Engineer: The target is a DUF3304 domain-containing protein from Burkholderiaceae: MGGQTRNLPRPSPMIHAKNDFHRTAAWIAFILECCQFPNRGALAAQFENAGIVDVCECGCNSFGLSMATPELAPGIVTSGHGYGLVFEADFRSRVEDGKTGSLEILLFANDSGHLSYVEIDYCGNAFPVPEQMDLDSMPYHVFESSRLIRT

The starting design is a 63-residue minibinder: MNFEERREKFRELFEESESAYRLARKIENFVEYEGEFDPEAVREHFSSFPEEDLERVISIFEQ

Predicted structure:
């Protein structure tokens, strides 16, 4: 007699996430906390008002978003400029044998200006994202598109 | 090429081709993890990318 899922109201063509909803939620929390995105509230609204789709099975943990309630989440870039990369943050990761790796987080927006894809890449795709990582909380590289809508 | 010079090259690259910029960042991170720049290893690892983008980016690293 579980009724906990009965409170999910409206999005109804949610595409299956195959990776792991818990792991994707952890990535979203890390992105909001650590990427230094200029308008953090606008980014949070993207995640809160979209369905997660197309979670990659290749081990990279990348995932897509499909905006469900655009009236509650203004675009993160101006509309009408097509799909493209709008933000990147790269983090150092401590890996085996004292080596230092990198983890790239790339954010892509669609033509309407909403976040539509999060790409995660570990060490230039040298191997799958490990189950556990020791990531710095400050990025060593940030790229911001001039199209980003700032505060 | 030092870090600042490479960052400027990549900014210029983004203005010309977002896909080449994305590849350049991936190659940079791969090379950093491997500890050396080996163009043949890069070509093998990123062989699914367009050859024109790959060779352009490799030539930047060889400068």

Where do they meet?

Analyst: The binder's second helix lies across the target's strands and adjoining loops, with its first and third helices also making contact. The target offers hydrophobic side chains such as Leu85, Leu106 and Phe143, acidic ones at Glu88, Asp90, Glu104, Glu119 and Asp121, and the basic Arg92. All structures and binding outcomes here are computed predictions, not measurements.

Engineer: In helix 1, the binder's Phe14 rests against target Phe143. Does tyrosine in place of Phe14 do anything to binding?

Analyst: Yes, it strengthens predicted binding, and this candidate becomes the incumbent, the design that further changes build on. Tyr14 keeps the Phe143 contact, lies against target Leu85 and hydrogen bonds to its backbone. The hydroxyl probably adds an anchor without sacrificing the ring's packing.

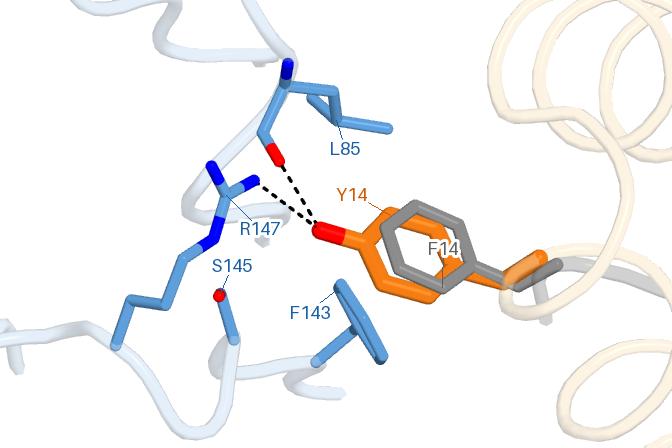
Tyrosine (orange) in place of the binder's Phe14 (gray), with target Leu85, Phe143, Ser145 and Arg147 in blue. Dashes in these pictures mark polar contacts in a single prediction; the discussion ignores those that don't recur across predictions.

Engineer: In helix 2, Arg22 touches target Leu106 and forms a salt bridge with Glu119. What consequence does lysine in place of Arg22 have?

Analyst: Predicted binding becomes weaker, so the incumbent stays. Lysine keeps both interactions, so the contacts don't explain the loss, though positive charge alone seems insufficient here.

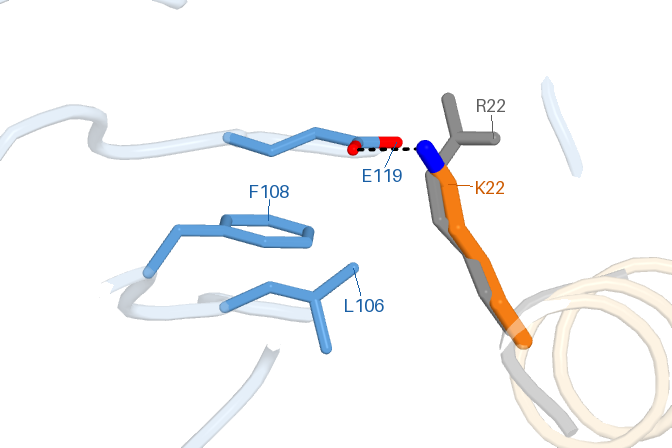
Lysine in place of the binder's Arg22, with target Leu106, Phe108 and Glu119.

Engineer: Phe30, in helix 2, only grazes the target loop at Cys123, Gly124 and Ala126. Is the effect of alanine in place of Phe30 positive, negative or null?

Analyst: Negative for predicted affinity, so Phe30 remains. Alanine still brushes Cys123 and Gly124 but misses Ala126. Elsewhere, binder Tyr21 gains packing against target Glu88, while binder Arg22 loses target Leu106 and binder His45 loses its hydrogen bond to the backbone of target Gly124. The ring may help seat the binder despite its light contact.

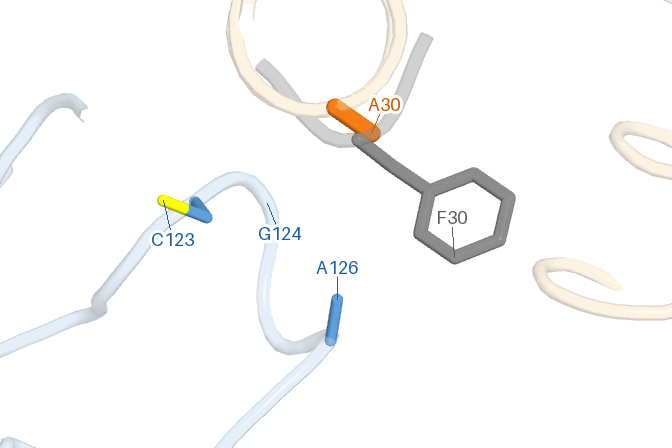
Alanine in place of the binder's Phe30, with target Cys123, Gly124 and Ala126.

Engineer: Is histidine in place of Arg22, the partner of target Leu106 and Glu119, a favourable change?

Analyst: No, it is predicted to be highly unfavourable and is dropped. There is no reliable bound structure to inspect. Histidine is shorter and mostly uncharged, so it may fail to reach and pair with Glu119.

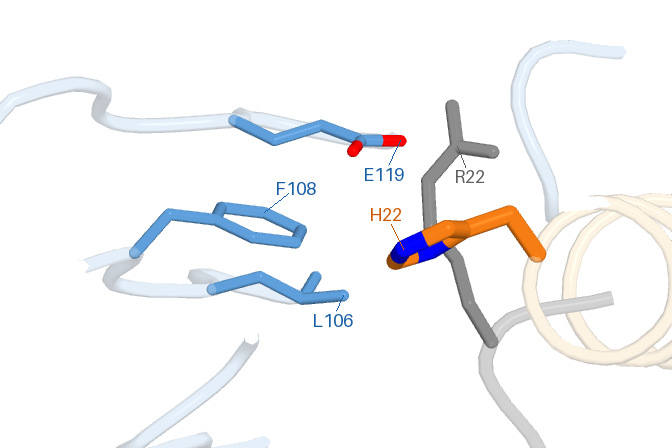
Histidine in place of the binder's Arg22, with target Leu106, Phe108 and Glu119.

Engineer: Glu18, in helix 2, touches target Gly84, hydrogen bonds to the Leu85 backbone and pairs with Arg147. Would you expect tyrosine in place of Glu18 to loosen the binder's hold?

Analyst: Yes, the modelled hold loosens greatly, and Glu18 stays. The binder's placement becomes uncertain. A bulky neutral ring probably cannot reproduce the carboxylate's polar contacts at this edge of the site.

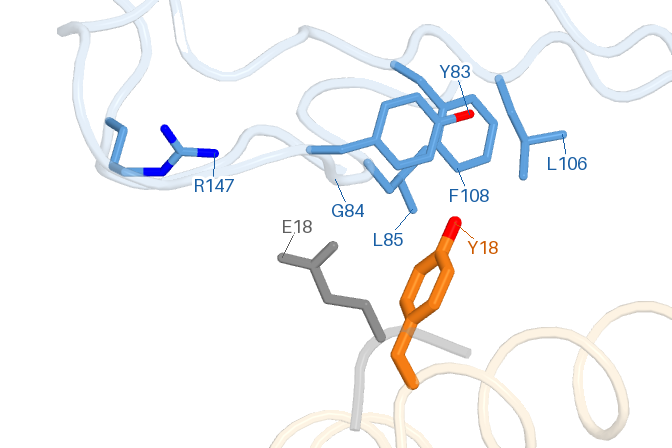
Tyrosine in place of the binder's Glu18, with target Gly84, Leu85 and Arg147.

Engineer: Further along helix 2, Glu32 forms a salt bridge with target Arg92. Would the candidate with alanine in place of Glu32 improve on the incumbent?

Analyst: No, it is a large predicted setback, with no trustworthy docking. Alanine suits helices but cannot pair with arginine, which suggests that the salt bridge matters.

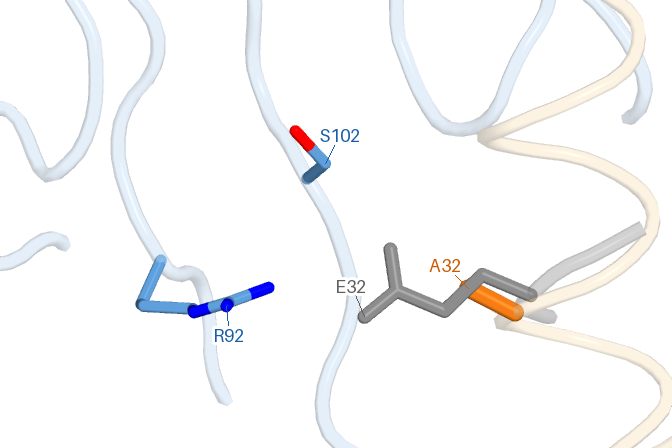
Alanine in place of the binder's Glu32, with target Arg92 and Ser102.

Engineer: Lys26, midway along helix 2, bridges target Glu119 and Asp121. Does phenylalanine in place of Lys26 affect binding at all?

Analyst: Yes, it sharply weakens predicted binding, so the incumbent stands. The complex is too uncertain to assign contacts, but a nonpolar ring would likely leave those acids without a compensating charge.

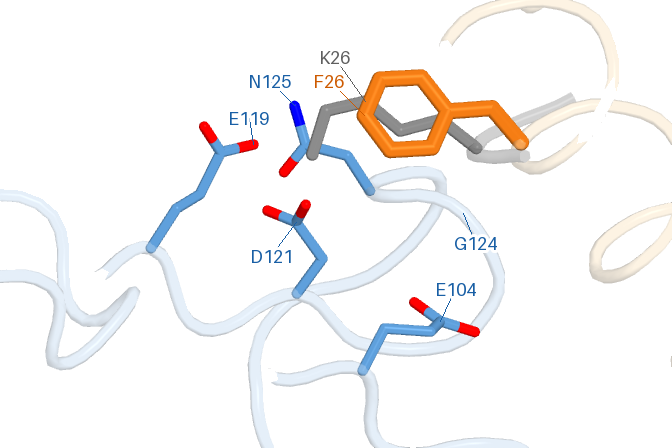
Phenylalanine in place of the binder's Lys26, with target Glu104, Glu119 and Asp121.

Engineer: What follows from arginine in place of Lys26, facing those same target acids?

Analyst: Computed binding becomes much weaker, again without a dependable structure, and lysine stays. Since the charge is preserved, shape is the likely issue: lysine's compact amino group may fit between the acids where arginine's broad guanidinium cannot.

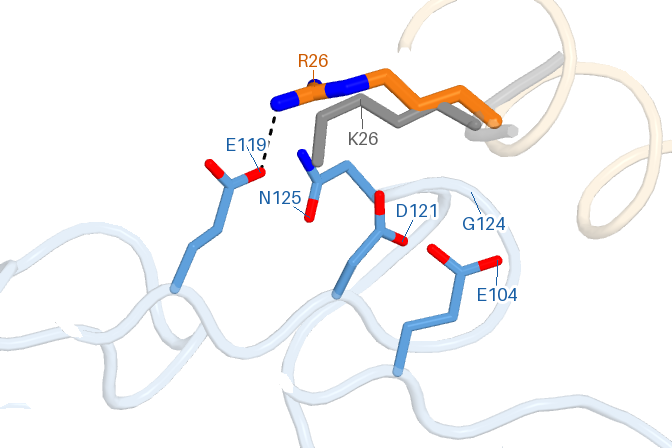
Arginine in place of the binder's Lys26, with target Glu104, Glu119 and Asp121.

Engineer: Take leucine in place of Glu32, the partner of target Arg92. Is the effect on affinity positive, negative or null?

Analyst: Strongly negative in the prediction, so Glu32 is retained. No convincing bound arrangement emerges. Leucine offers more bulk than alanine yet also fares badly, pointing to the missing negative charge as the shared cause.

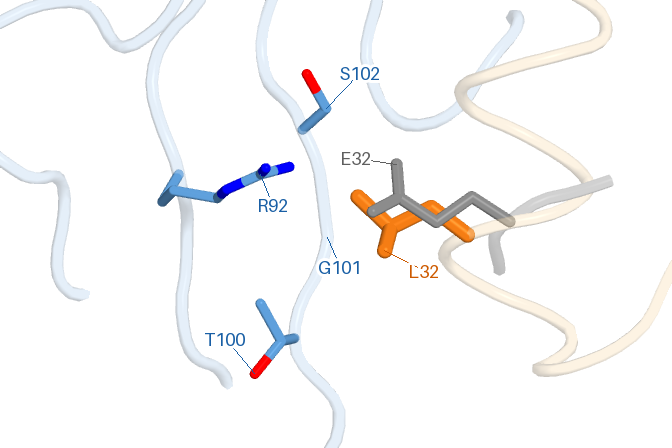
Leucine in place of the binder's Glu32, with target Arg92, Thr100, Gly101 and Ser102.

Engineer: The incumbent still meets target Leu106 and Glu119 through Arg22. Is tyrosine in place of Arg22 favourable?

Analyst: Yes, highly favourable for predicted binding, and this becomes the incumbent, carrying Tyr14 along. Tyr22 nestles against target Leu8, Pro9, Leu106, Phe108 and Glu119, and hydrogen bonds to Glu119. Its ring seems to fill a hydrophobic patch while its hydroxyl satisfies the acid.

Other contacts shift too. Binder Lys26 adds a salt bridge to target Glu104 and packing against Asp121, and binder Tyr14 trades packing against target Leu85 for Ser145. Binder Glu18 loses target Gly84, and binder Asn29 loses its hydrogen bond to target Glu104.

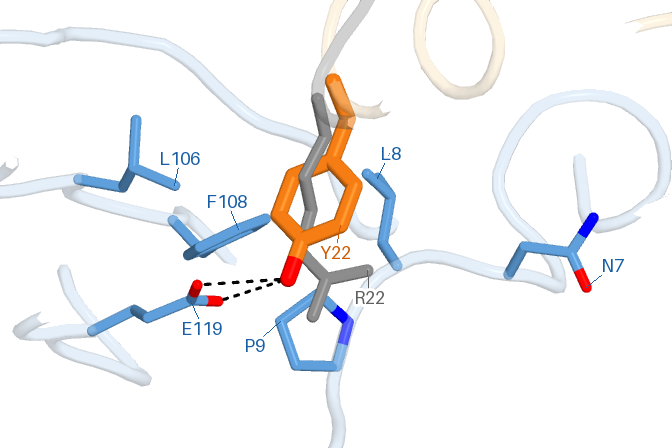
Tyrosine in place of the binder's Arg22, with target Leu8, Pro9, Leu106, Phe108 and Glu119.

Engineer: With Tyr22 on that patch and bonded to target Glu119, would phenylalanine in place of Tyr22 loosen the hold?

Analyst: Yes, the expected hold loosens greatly, and tyrosine stays. The binder can no longer be placed with confidence. Only the hydroxyl is removed, so its bond to Glu119 is probably central to tyrosine's advantage.

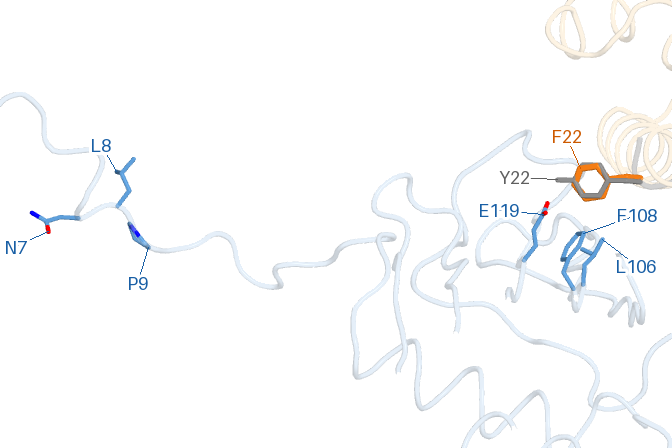
Phenylalanine in place of the binder's Tyr22, with target Leu106, Phe108 and Glu119.

Engineer: Binder Glu18 now touches target Thr5 while bonding to the Leu85 backbone and Arg147. Would aspartate in place of Glu18 improve on the incumbent?

Analyst: No, it is a predicted setback and is not kept. Asp18 retains the backbone bond but pairs with target Arg6 instead of Arg147 and leaves Thr5. Binder Arg7 gains a hydrogen bond to target His141, binder Asn29 shifts from target Ser102 and Cys123 to Glu104, and binder His45 loses its bond to target Gly124. The shorter acid may pull the binder into a poorer overall fit.

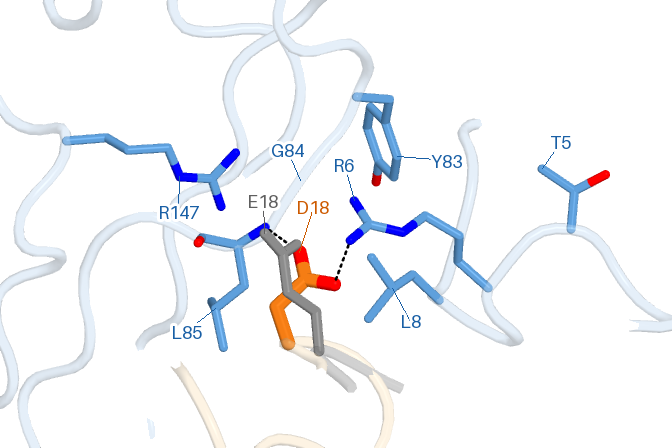
Aspartate in place of the binder's Glu18, with target Thr5, Arg6, Leu85 and Arg147.

Engineer: Late in helix 2, Tyr33 lies against target Lys99, Cys123 and Phe127, and its backbone hydrogen bonds to Lys99. Does glutamine in place of Tyr33 do anything to binding?

Analyst: Yes, it greatly weakens predicted binding, so Tyr33 remains. The new contacts cannot be read reliably, but a flexible polar side chain presumably lacks the broad packing surface of the ring.

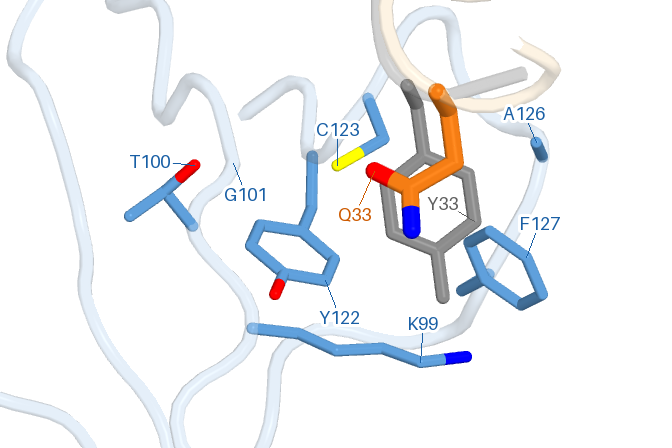
Glutamine in place of the binder's Tyr33, with target Lys99, Cys123 and Phe127.

Engineer: Binder Tyr22 covers the patch around target Leu106 and Phe108 and bonds to Glu119. What consequence does tryptophan in place of Tyr22 have?

Analyst: Modelled binding becomes much weaker, and the incumbent holds. The candidate has no well-defined placement. Tryptophan may be too large for the patch, and its ring nitrogen is probably poorly positioned to bond with Glu119.

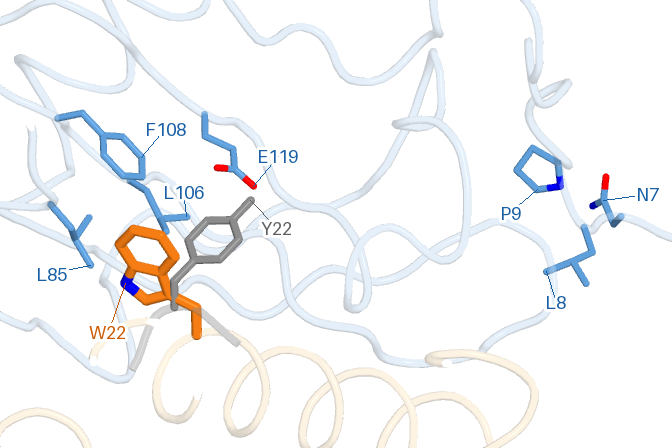
Tryptophan in place of the binder's Tyr22, with target Leu8, Pro9, Leu106, Phe108 and Glu119.

Engineer: Next door, binder Tyr21 contacts target Leu85 and Phe143 and hydrogen bonds to Glu88. Which way, if any, does leucine in place of Tyr21 move affinity?

Analyst: The predicted effect is strongly negative, so Tyr21 stays. The bound geometry is uncertain. Leucine removes both ring and hydroxyl, and either loss could be responsible.

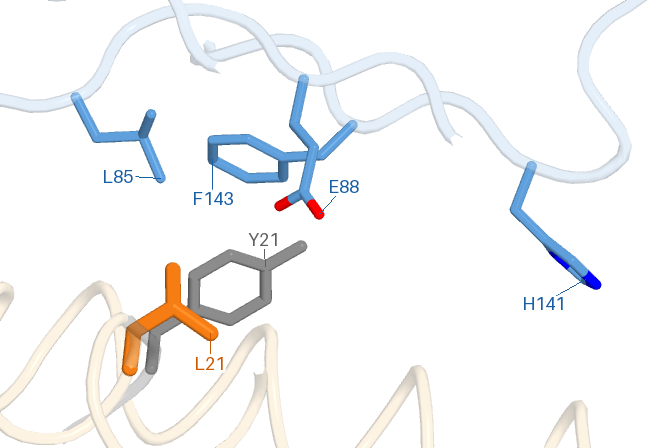
Leucine in place of the binder's Tyr21, with target Leu85, Glu88, His141 and Phe143.

Engineer: In helix 1, Arg7 leans on target His141. Is glutamine in place of Arg7 a favourable change?

Analyst: Yes, it is favourable for predicted binding and joins the incumbent. Gln7 also rests on His141, and binder Asn29 gains a hydrogen bond to target Tyr140. A subtle reseating may help, but the local contacts don't explain the gain.

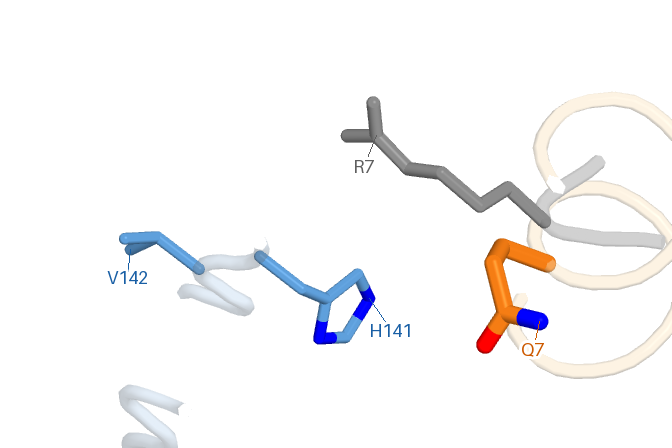
Glutamine in place of the binder's Arg7, with target His141 and Val142.

Engineer: Which design comes out best overall?

Analyst: The one carrying Gln7, Tyr14 and Tyr22. It is predicted to bind far better than the start, with a confidently modelled interface: MNFEERQEKFRELYEESESAYYLARKIENFVEYEGEFDPEAVREHFSSFPEEDLERVISIFEQ

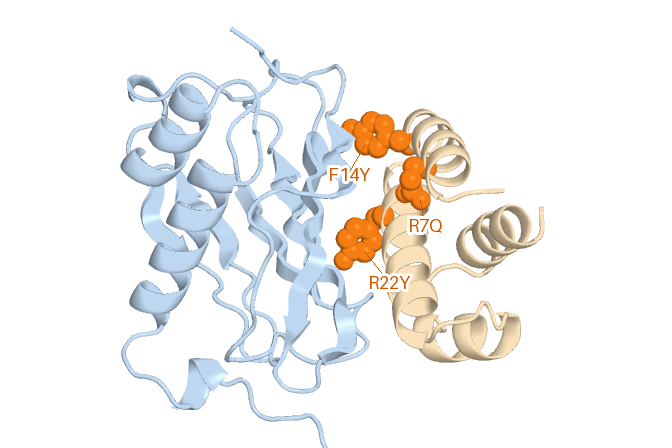
The whole final complex, with the target pale blue, the binder pale orange and its changed side chains, Gln7, Tyr14 and Tyr22, as orange spheres.

Engineer: What does this target want from a binder?

Analyst: The predictions favour an interface carried by helix 2, with tyrosines that both pack and hydrogen bond. Binder Tyr22 covers target Leu106 and Phe108 while bonding to Glu119, and binder Tyr21 covers target Leu85 and Phe143 while bonding to Glu88. On helix 1, they favour Tyr14 reaching the target's Leu85 backbone, and glutamine over arginine at position 7.

They also favour closely fitted charges: binder Lys26 among target Glu104, Glu119 and Asp121, binder Glu32 opposite target Arg92, and binder Glu18 at the target's Leu85 backbone. Binder Arg25 pairs with target Glu88 and Asp90, though no candidate tests it. The rings of binder Phe30 and Tyr33 are worth keeping against the target loop from Cys123 to Phe127.

The predictions argue against stripping those rings or charges, and against assuming that similar residues are interchangeable. Aspartate at binder position 18, arginine at 26, and phenylalanine or tryptophan at 22 all lower expected affinity.